Student: The target is a bacterial GatB/YqeY domain-containing protein: MSLRETVSENMKQVMKGDAPDRKLRLSTLRMLMSELRNAEIANRGELKPDDELSVVGREVKRRNEATEEYKKAGREDLADKEAAEAAILKEFLPEPLDEDELDEIIDEAIAETDATSIHDVGRVMSLVMPRVKGRADGKVVNTMVMRKLAE

The starting minibinder is: NNFEGLSPEELLEAKKKKMRELIEKYKPKYEEALDKGDNKKAFEIAIEMTSKVYDLGDKLDVHEDDVFKIVMAALKAWFKLMDAAEAKRKQ

Predicted structure:
């Protein structure tokens, strides 16, 4: 079952239930379906499973960033809404890696590639990114790899 | 924002151009650090450039693979500049 089908089925179950956050869940999942469709159009066809996970991960990241922006602006009401939407979207992602888990995956990739310098960043990243799909932010991974190779 | 009326391919290329323009904005700071022999500062500027390009790619809804390719190409070029600057200082 594709991620799009899983989200669609979840929306049907939410509509049948009476969860207290039903309205927020439905609006959040409708937005996710729209983003998946936009990505399919850009891809000129169906998305691979990893590409679907990338879409969800990006939407979670956007809401986490908006949460922090609203907190800085003193708008806790808007921050709470963004955080609630992010939590709903996270239900469709595998468990995120903590920093220690990510660090270990990167060290393993460095060892496997025999990477010794910053010039090896591309080779290491090519090995790490598929292993962390949907569980880590590419920006965070890239900067961690760069710093480790510069040590 | 000159994205209106573009085909999907033209739109993607316009977004990639904005990311490359961002890289070019950071490049003078990077080169200045290299000219001063401050490789540590140059590296931190490369980190900042990388982070900002990922942020822009997310904002523009650019596919992660395209952002990754652009960042890797930039880093490859920038680390060659670092080698060249180091070689020049050893002459």
């Amino acid at each position: 079952m594709s991620l799009r089908e899983t989200v669609s089925e979840n929306m049907k179950q939410v509509m049948k239930g009476d969860a207290p956050d039903r309205k927020l869940r439905l609006s959040t999942l409708r937005m996710l379906m729209s983003e998946l469709r936009n990505a399919e159009i850009a891809n000129r066809g169906e998305l691979k499973p990893d590409d679907e996970l990338s879409v969800v991960g990006r939407e979670v990241k956007r809401r986490n960033e908006a949460t922090e922006e609203y907190k800085k602006a003193g708008r806790e009401d808007l921050a709470d809404k963004e955080a609630a939407e992010a939590a709903i979207l996270k239900e469709f992602l595998p468990e995120p890696l903590d920093e220690d888990e990510l660090d270990e995956i990167i060290d393993e990739a460095i060892a496997e590639t025999d990477a010794t310098s910053i010039h090896d960043v591309g080779r290491v990243m090519s090995l790490v990114m598929p292993r962390v799909k949907g569980r880590a932010d590419g920006k965070v991974v890239n900067t961690m790899v760069m710093r480790k190779l510069a040590e | 924002n000159n994205f209106e009326g573009l085909s999907p391919e033209e739109l993607l290329e316009a977004k990639k151009k904005k990311m490359r323009e961002l890289i070019e904005k950071y490049k003078p700071k990077y080169e200045e650090a290299l000219d001063k022999g401050d490789n540590k500062k140059a590296f931190e500027i490369a980190i900042e450039m990388t982070s900002k390009v990922y942020d822009l790619g997310d904002k523009l809804d650019v596919h992660e693979d395209d952002v990754f390719k652009i960042v890797m190409a930039a880093l490859k070029a920038w680390f060659k500049l670092m080698d060249a600057a180091e070689a020049k200082r050893k002459q």

All structures and outcomes here are model predictions, untested by experiment.

Is binding gained or reduced with binder swaps Tyr54 to His, Lys59 to Met and Asp83 to Asn?

Tutor: Sharply reduced, in the prediction. Tyr54 originally rests against target Gly138, Lys139 and Asn142, hydrogen-bonding to the last, while binder Asp83 hydrogen-bonds to target His119. The variant cannot be placed reliably, so its contacts are unknown.

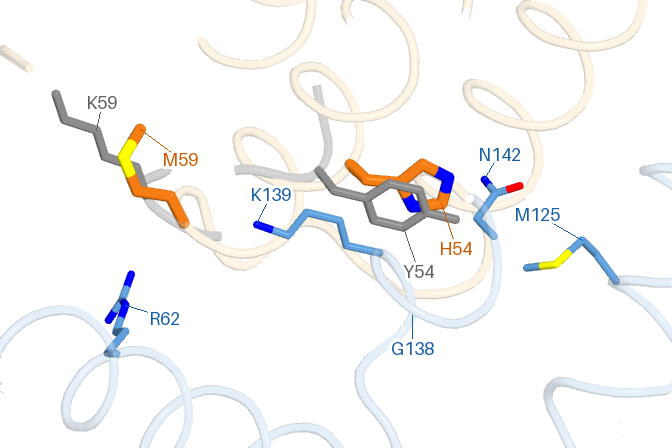
Tyr54 to His and Lys59 to Met, overlaid on the earlier pose, with old side chains gray, new ones orange, and target residues including Arg62 and Asn142 blue. Throughout, dashed lines are the polar contacts of just the one model drawn; the text counts only contacts that most of the models share.

Student: What do Glu9 to Ser, Glu44 to His, Thr50 to Ile and Tyr54 to Thr do to affinity?

Tutor: They lower predicted affinity greatly. No dependable pose emerges. Losing the tyrosine ring, or Glu44's salt bridge to target Arg147, may contribute.

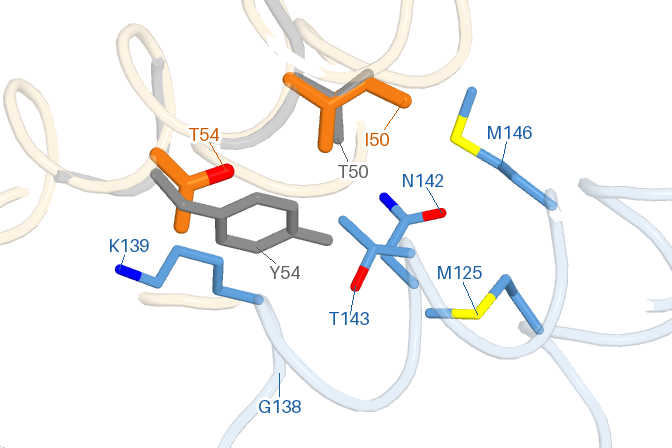
Tyr54 to Thr and Thr50 to Ile, overlaid near target Lys139 and Asn142.

Student: How does Ala46 to Gly, Phe79 to Tyr and Lys80 to Thr stack up?

Tutor: Roughly level on modelled binding. Tyr79 keeps phenylalanine's contact with target Ile118 and adds target His119; the other swapped positions hardly meet the target. The start remains the working design.

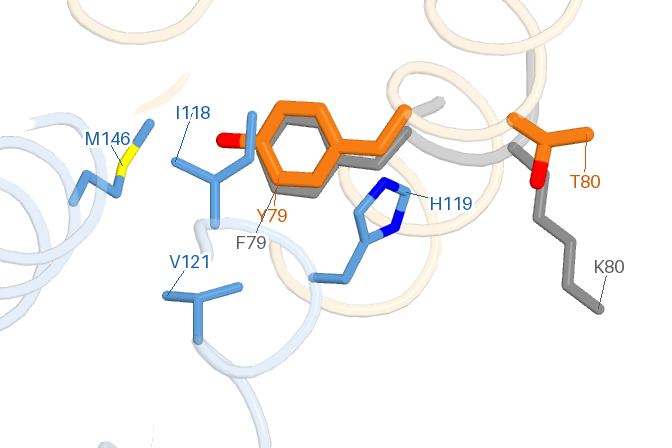
Phe79 to Tyr and Lys80 to Thr near target Ile118 and His119.

Student: Is binding gained or reduced with Asp35 to Ala, Ile47 to Val, Asp61 to Glu and Asp66 to Glu?

Tutor: Neither; it's predicted to be about unchanged. Val47 still meets target Met146, and Glu61 keeps a salt bridge to target Arg62, though not Arg58. Binder positions 35 and 66 make no lasting contact.

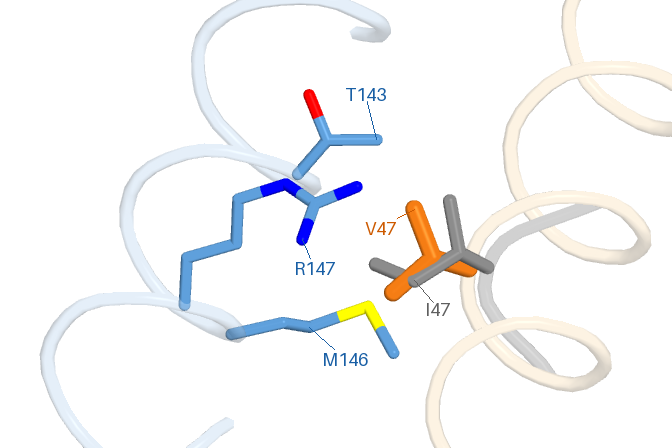
Ile47 to Val near target Thr143, Met146 and Arg147.

Student: What happens to affinity with Glu9 to Ala, Phe43 to Asn, Thr50 to Arg and Tyr54 to His?

Tutor: Computed affinity falls steeply, and placement becomes uncertain. Phe43 normally covers target Met146, Arg147 and Ala150, which polar asparagine probably does poorly, but binder Tyr54 changes too.

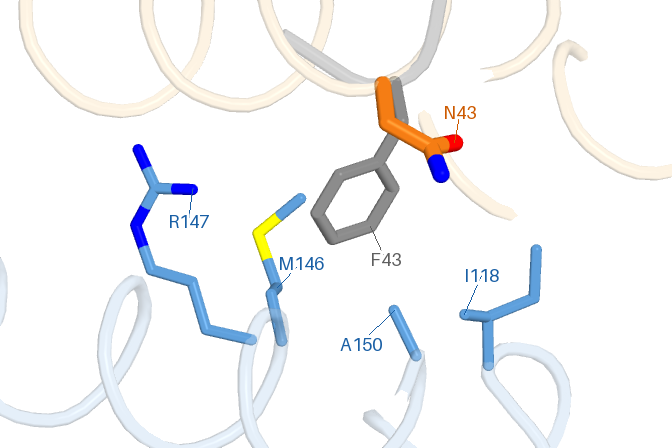
Phe43 to Asn, overlaid near target Met146, Arg147 and Ala150.

Student: How does Ile47 to Trp, Tyr54 to His and His63 to Ile compare with the working design?

Tutor: Far behind on predicted binding, with no trustworthy pose. Tryptophan might crowd target Met146 and Arg147, where isoleucine sits, though every large drop so far involves replacing binder Tyr54.

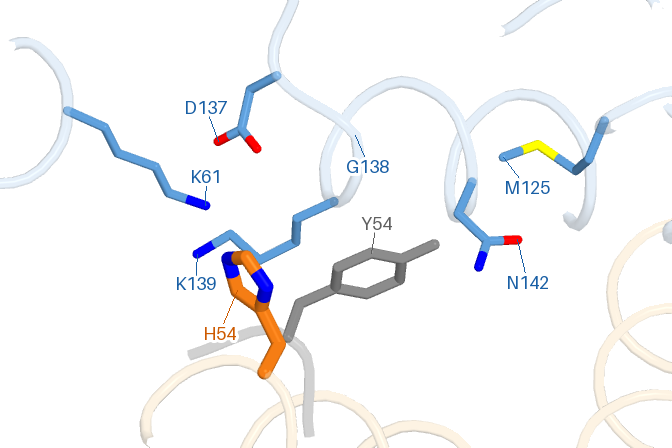
Tyr54 to His, overlaid near target Gly138, Lys139 and Asn142.

Student: Is binding gained or reduced with Phe43 to Leu, Leu75 to Arg, Phe79 to Met and Met82 to Ile?

Tutor: Reduced, the model says. Leu75 nestles against target Met146, whereas arginine only grazes it; a charge probably suits that greasy spot badly. Leu43 also loses target Arg147, and binder Tyr54 stops packing against target Asn142, so the cause may be shared.

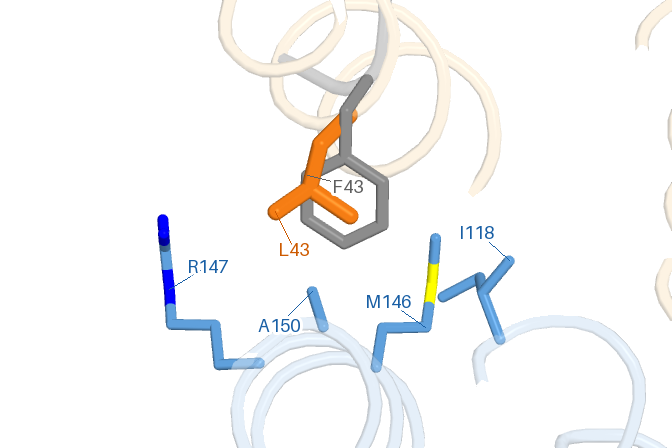
Phe43 to Leu near target Met146, Arg147 and Ala150.

Student: What do Phe43 to Leu, Glu44 to Asp, Val62 to Phe and Phe68 to Tyr do to affinity?

Tutor: Nothing meaningful; predicted affinity holds steady. Leu43 finds target Ile118 and Ala150, and Tyr68 stays on target Met125. The shorter Asp44 loses the salt bridge to target Arg147, suggesting that bridge is dispensable.

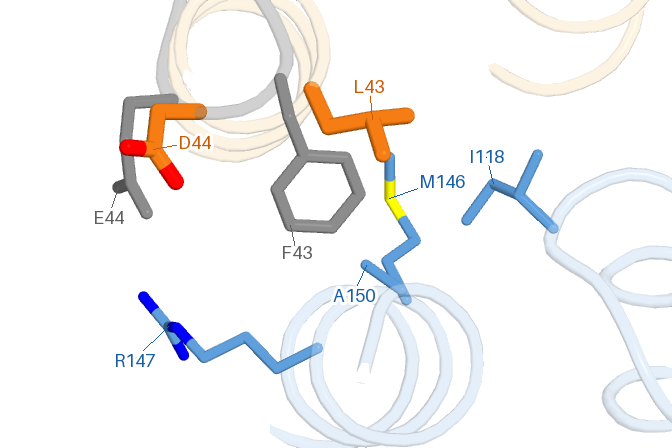
Phe43 to Leu and Glu44 to Asp near target Ile118, Arg147 and Ala150.

Student: Where does a design with Ile47 to Val, Ser51 to Gln, Asp61 to Glu and Asp65 to Ser stand?

Tutor: Ahead on predicted binding, so it becomes the working design. Gln51, on the second helix, keeps its contact with target Lys139 and reaches a hydrogen bond to target Thr143. Ser65, on the third, removes a negative charge beside target Asp51. Binder Val47 and Glu61 retain target Met146 and Arg62 respectively. Both appeared earlier without benefit, which points toward Gln51 or Ser65, though neither is isolated.

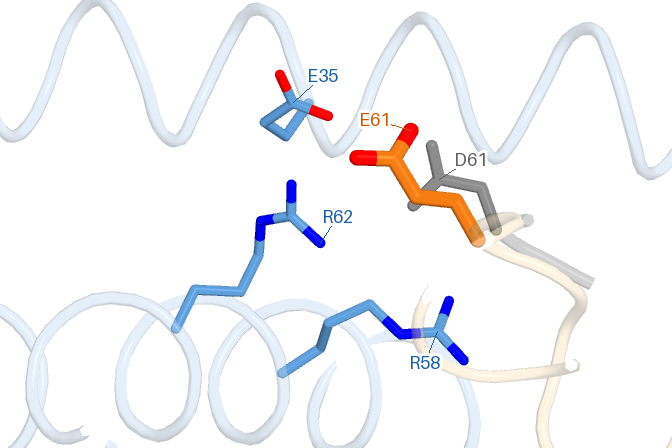
Asp61 to Glu near target Glu35, Arg58 and Arg62.

Student: Is binding gained or reduced with Pro8 to Arg, Glu9 to Asp, Tyr54 to Asn and Glu64 to Ala?

Tutor: Heavily reduced, by prediction, leaving no reliable pose. Tyr54 is gone again, and alanine cannot reproduce Glu64's salt bridge to target Lys133 or its hydrogen bond to target Gly138's backbone.

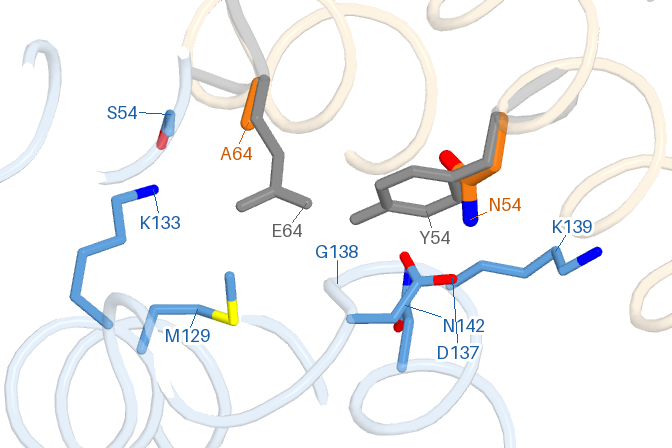
Glu64 to Ala and Tyr54 to Asn, overlaid near target Lys133, Gly138 and Asn142.

Student: What do Lys25 to Glu, His63 to Leu and Asp66 to Glu do to affinity?

Tutor: They raise predicted affinity greatly, and all join the working design. In the binder's loop, His63 only brushes the target, whereas Leu63 settles against target Asn43, Leu47 and Asp51. Binder Ser65 also gains a hydrogen bond to that aspartate. Neither new glutamate makes lasting contact, so leucine's nonpolar fit is the likeliest explanation.

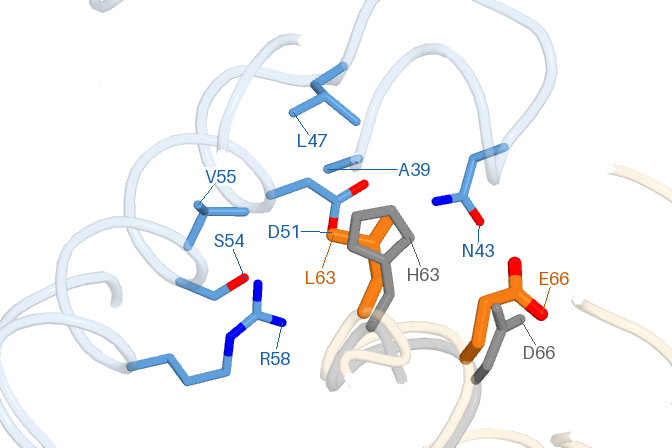
His63 to Leu and Asp66 to Glu near target Asn43, Leu47 and Asp51.

Student: How does Leu63 to Glu, Edit-by-edit alongside Glu66 to Lys and Val71 to Leu, stack up?

Tutor: Far behind on modelled binding. Glu63 loses leucine's contacts with target Asn43 and Leu47 and puts an acid against target Asp51, plausibly a poor match. Lys66 gains a hydrogen bond to target Asn43, while binder position 71 remains marginal.

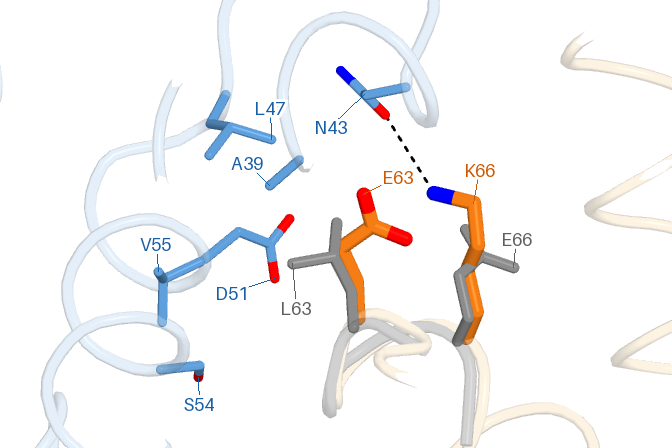
Leu63 to Glu and Glu66 to Lys near target Asn43, Leu47 and Asp51.

Student: Is binding gained or reduced with Glu9 to Arg, Phe68 to Met and Met82 to Phe?

Tutor: Neither; expected binding is about the same, and the working design stays. Arg9 turns a salt bridge with target Arg44 into a pairing of like charges, while Met68 keeps target Met125 and adds Met129. These effects may cancel, or both be small. Phe82 has no stable partner.

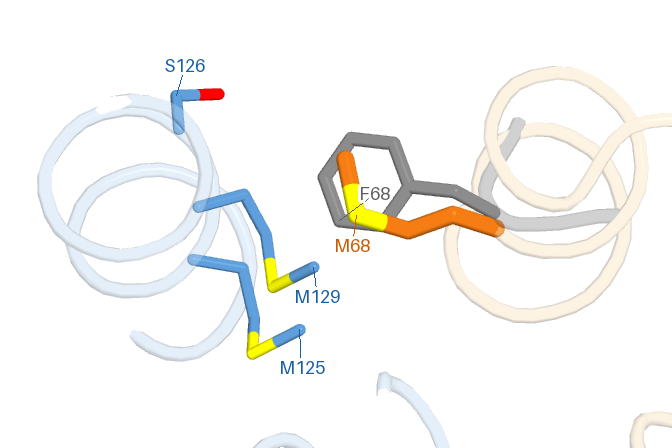
Phe68 to Met near target Met125 and Met129.

Student: What do Leu63 to Lys, Ser65 to Tyr and Glu66 to Gln do to affinity?

Tutor: They lower it sharply in the model. Lys63 forms a salt bridge with target Asp51 but loses target Leu47, and Tyr65 gives up serine's hydrogen bond to that aspartate. Charge pairing apparently cannot make up for those losses.

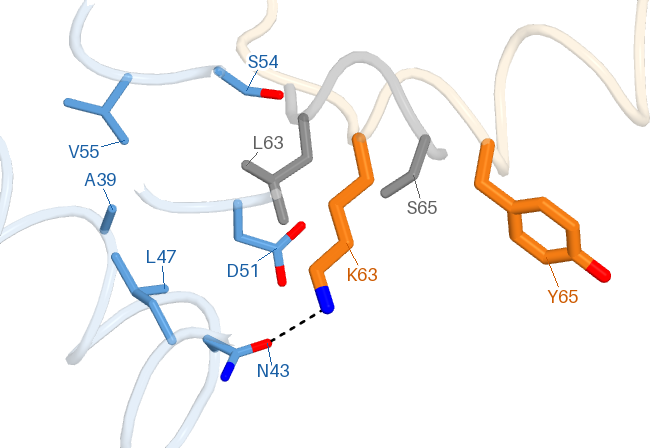
Leu63 to Lys and Ser65 to Tyr near target Asn43, Leu47 and Asp51.

Student: How does Tyr54 to His, Leu63 to Tyr, Ser65 to Ala and Glu66 to Asn compare?

Tutor: Far behind on predicted binding. Without a credible pose the cause is unclear, but it removes Tyr54, the leucine against target Leu47 and the hydroxyl bonded to target Asp51.

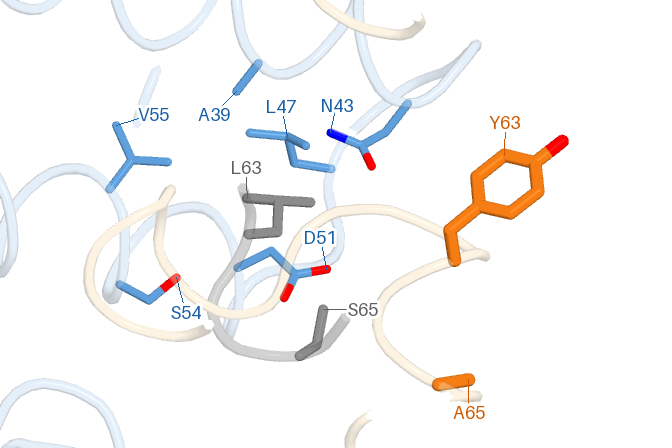
Leu63 to Tyr and Ser65 to Ala, overlaid near target Leu47 and Asp51.

Student: Which design is best overall?

Tutor: The one carrying Lys25 to Glu, Ile47 to Val, Ser51 to Gln, Asp61 to Glu, His63 to Leu, Asp65 to Ser and Asp66 to Glu, predicted to bind far better than the start: NNFEGLSPEELLEAKKKKMRELIEEYKPKYEEALDKGDNKKAFEIAVEMTQKVYDLGDKLEVLESEVFKIVMAALKAWFKLMDAAEAKRKQ

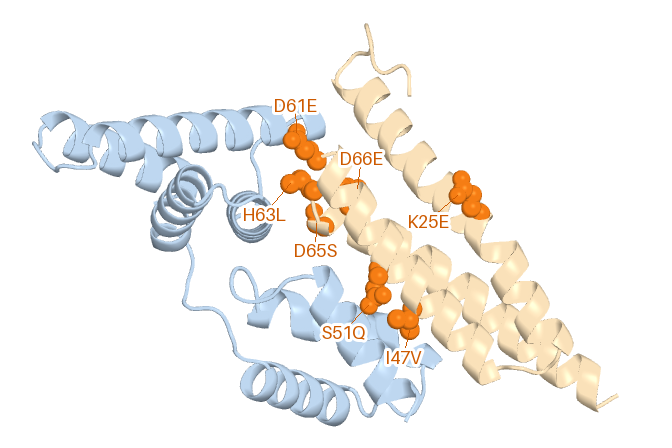
The final complex, with the target pale blue, the binder pale orange and side chains that differ from the start as orange spheres.

Student: What does this target want from a binder?

Tutor: The predictions favor keeping binder Tyr54 against target Gly138, Lys139 and Asn142. Every design replacing it fares far worse, although it never changes alone. They also favor leucine at binder position 63 against target Leu47, a small neutral hydrogen-bonding side chain at 65 beside target Asp51, and probably glutamine at 51 reaching target Thr143.

Nonpolar side chains at binder positions 43, 47, 68, 72, 75 and 79 cover target Ile118, Met125 and Met146, and several tolerate similar replacements. Acids at binder positions 55, 58 and 61 pair with target Lys139, Lys61 and Arg62 respectively. The predictions argue against losing Tyr54, putting a charge at binder position 63 or arginine at 75, and placing an acid beside target Asp51.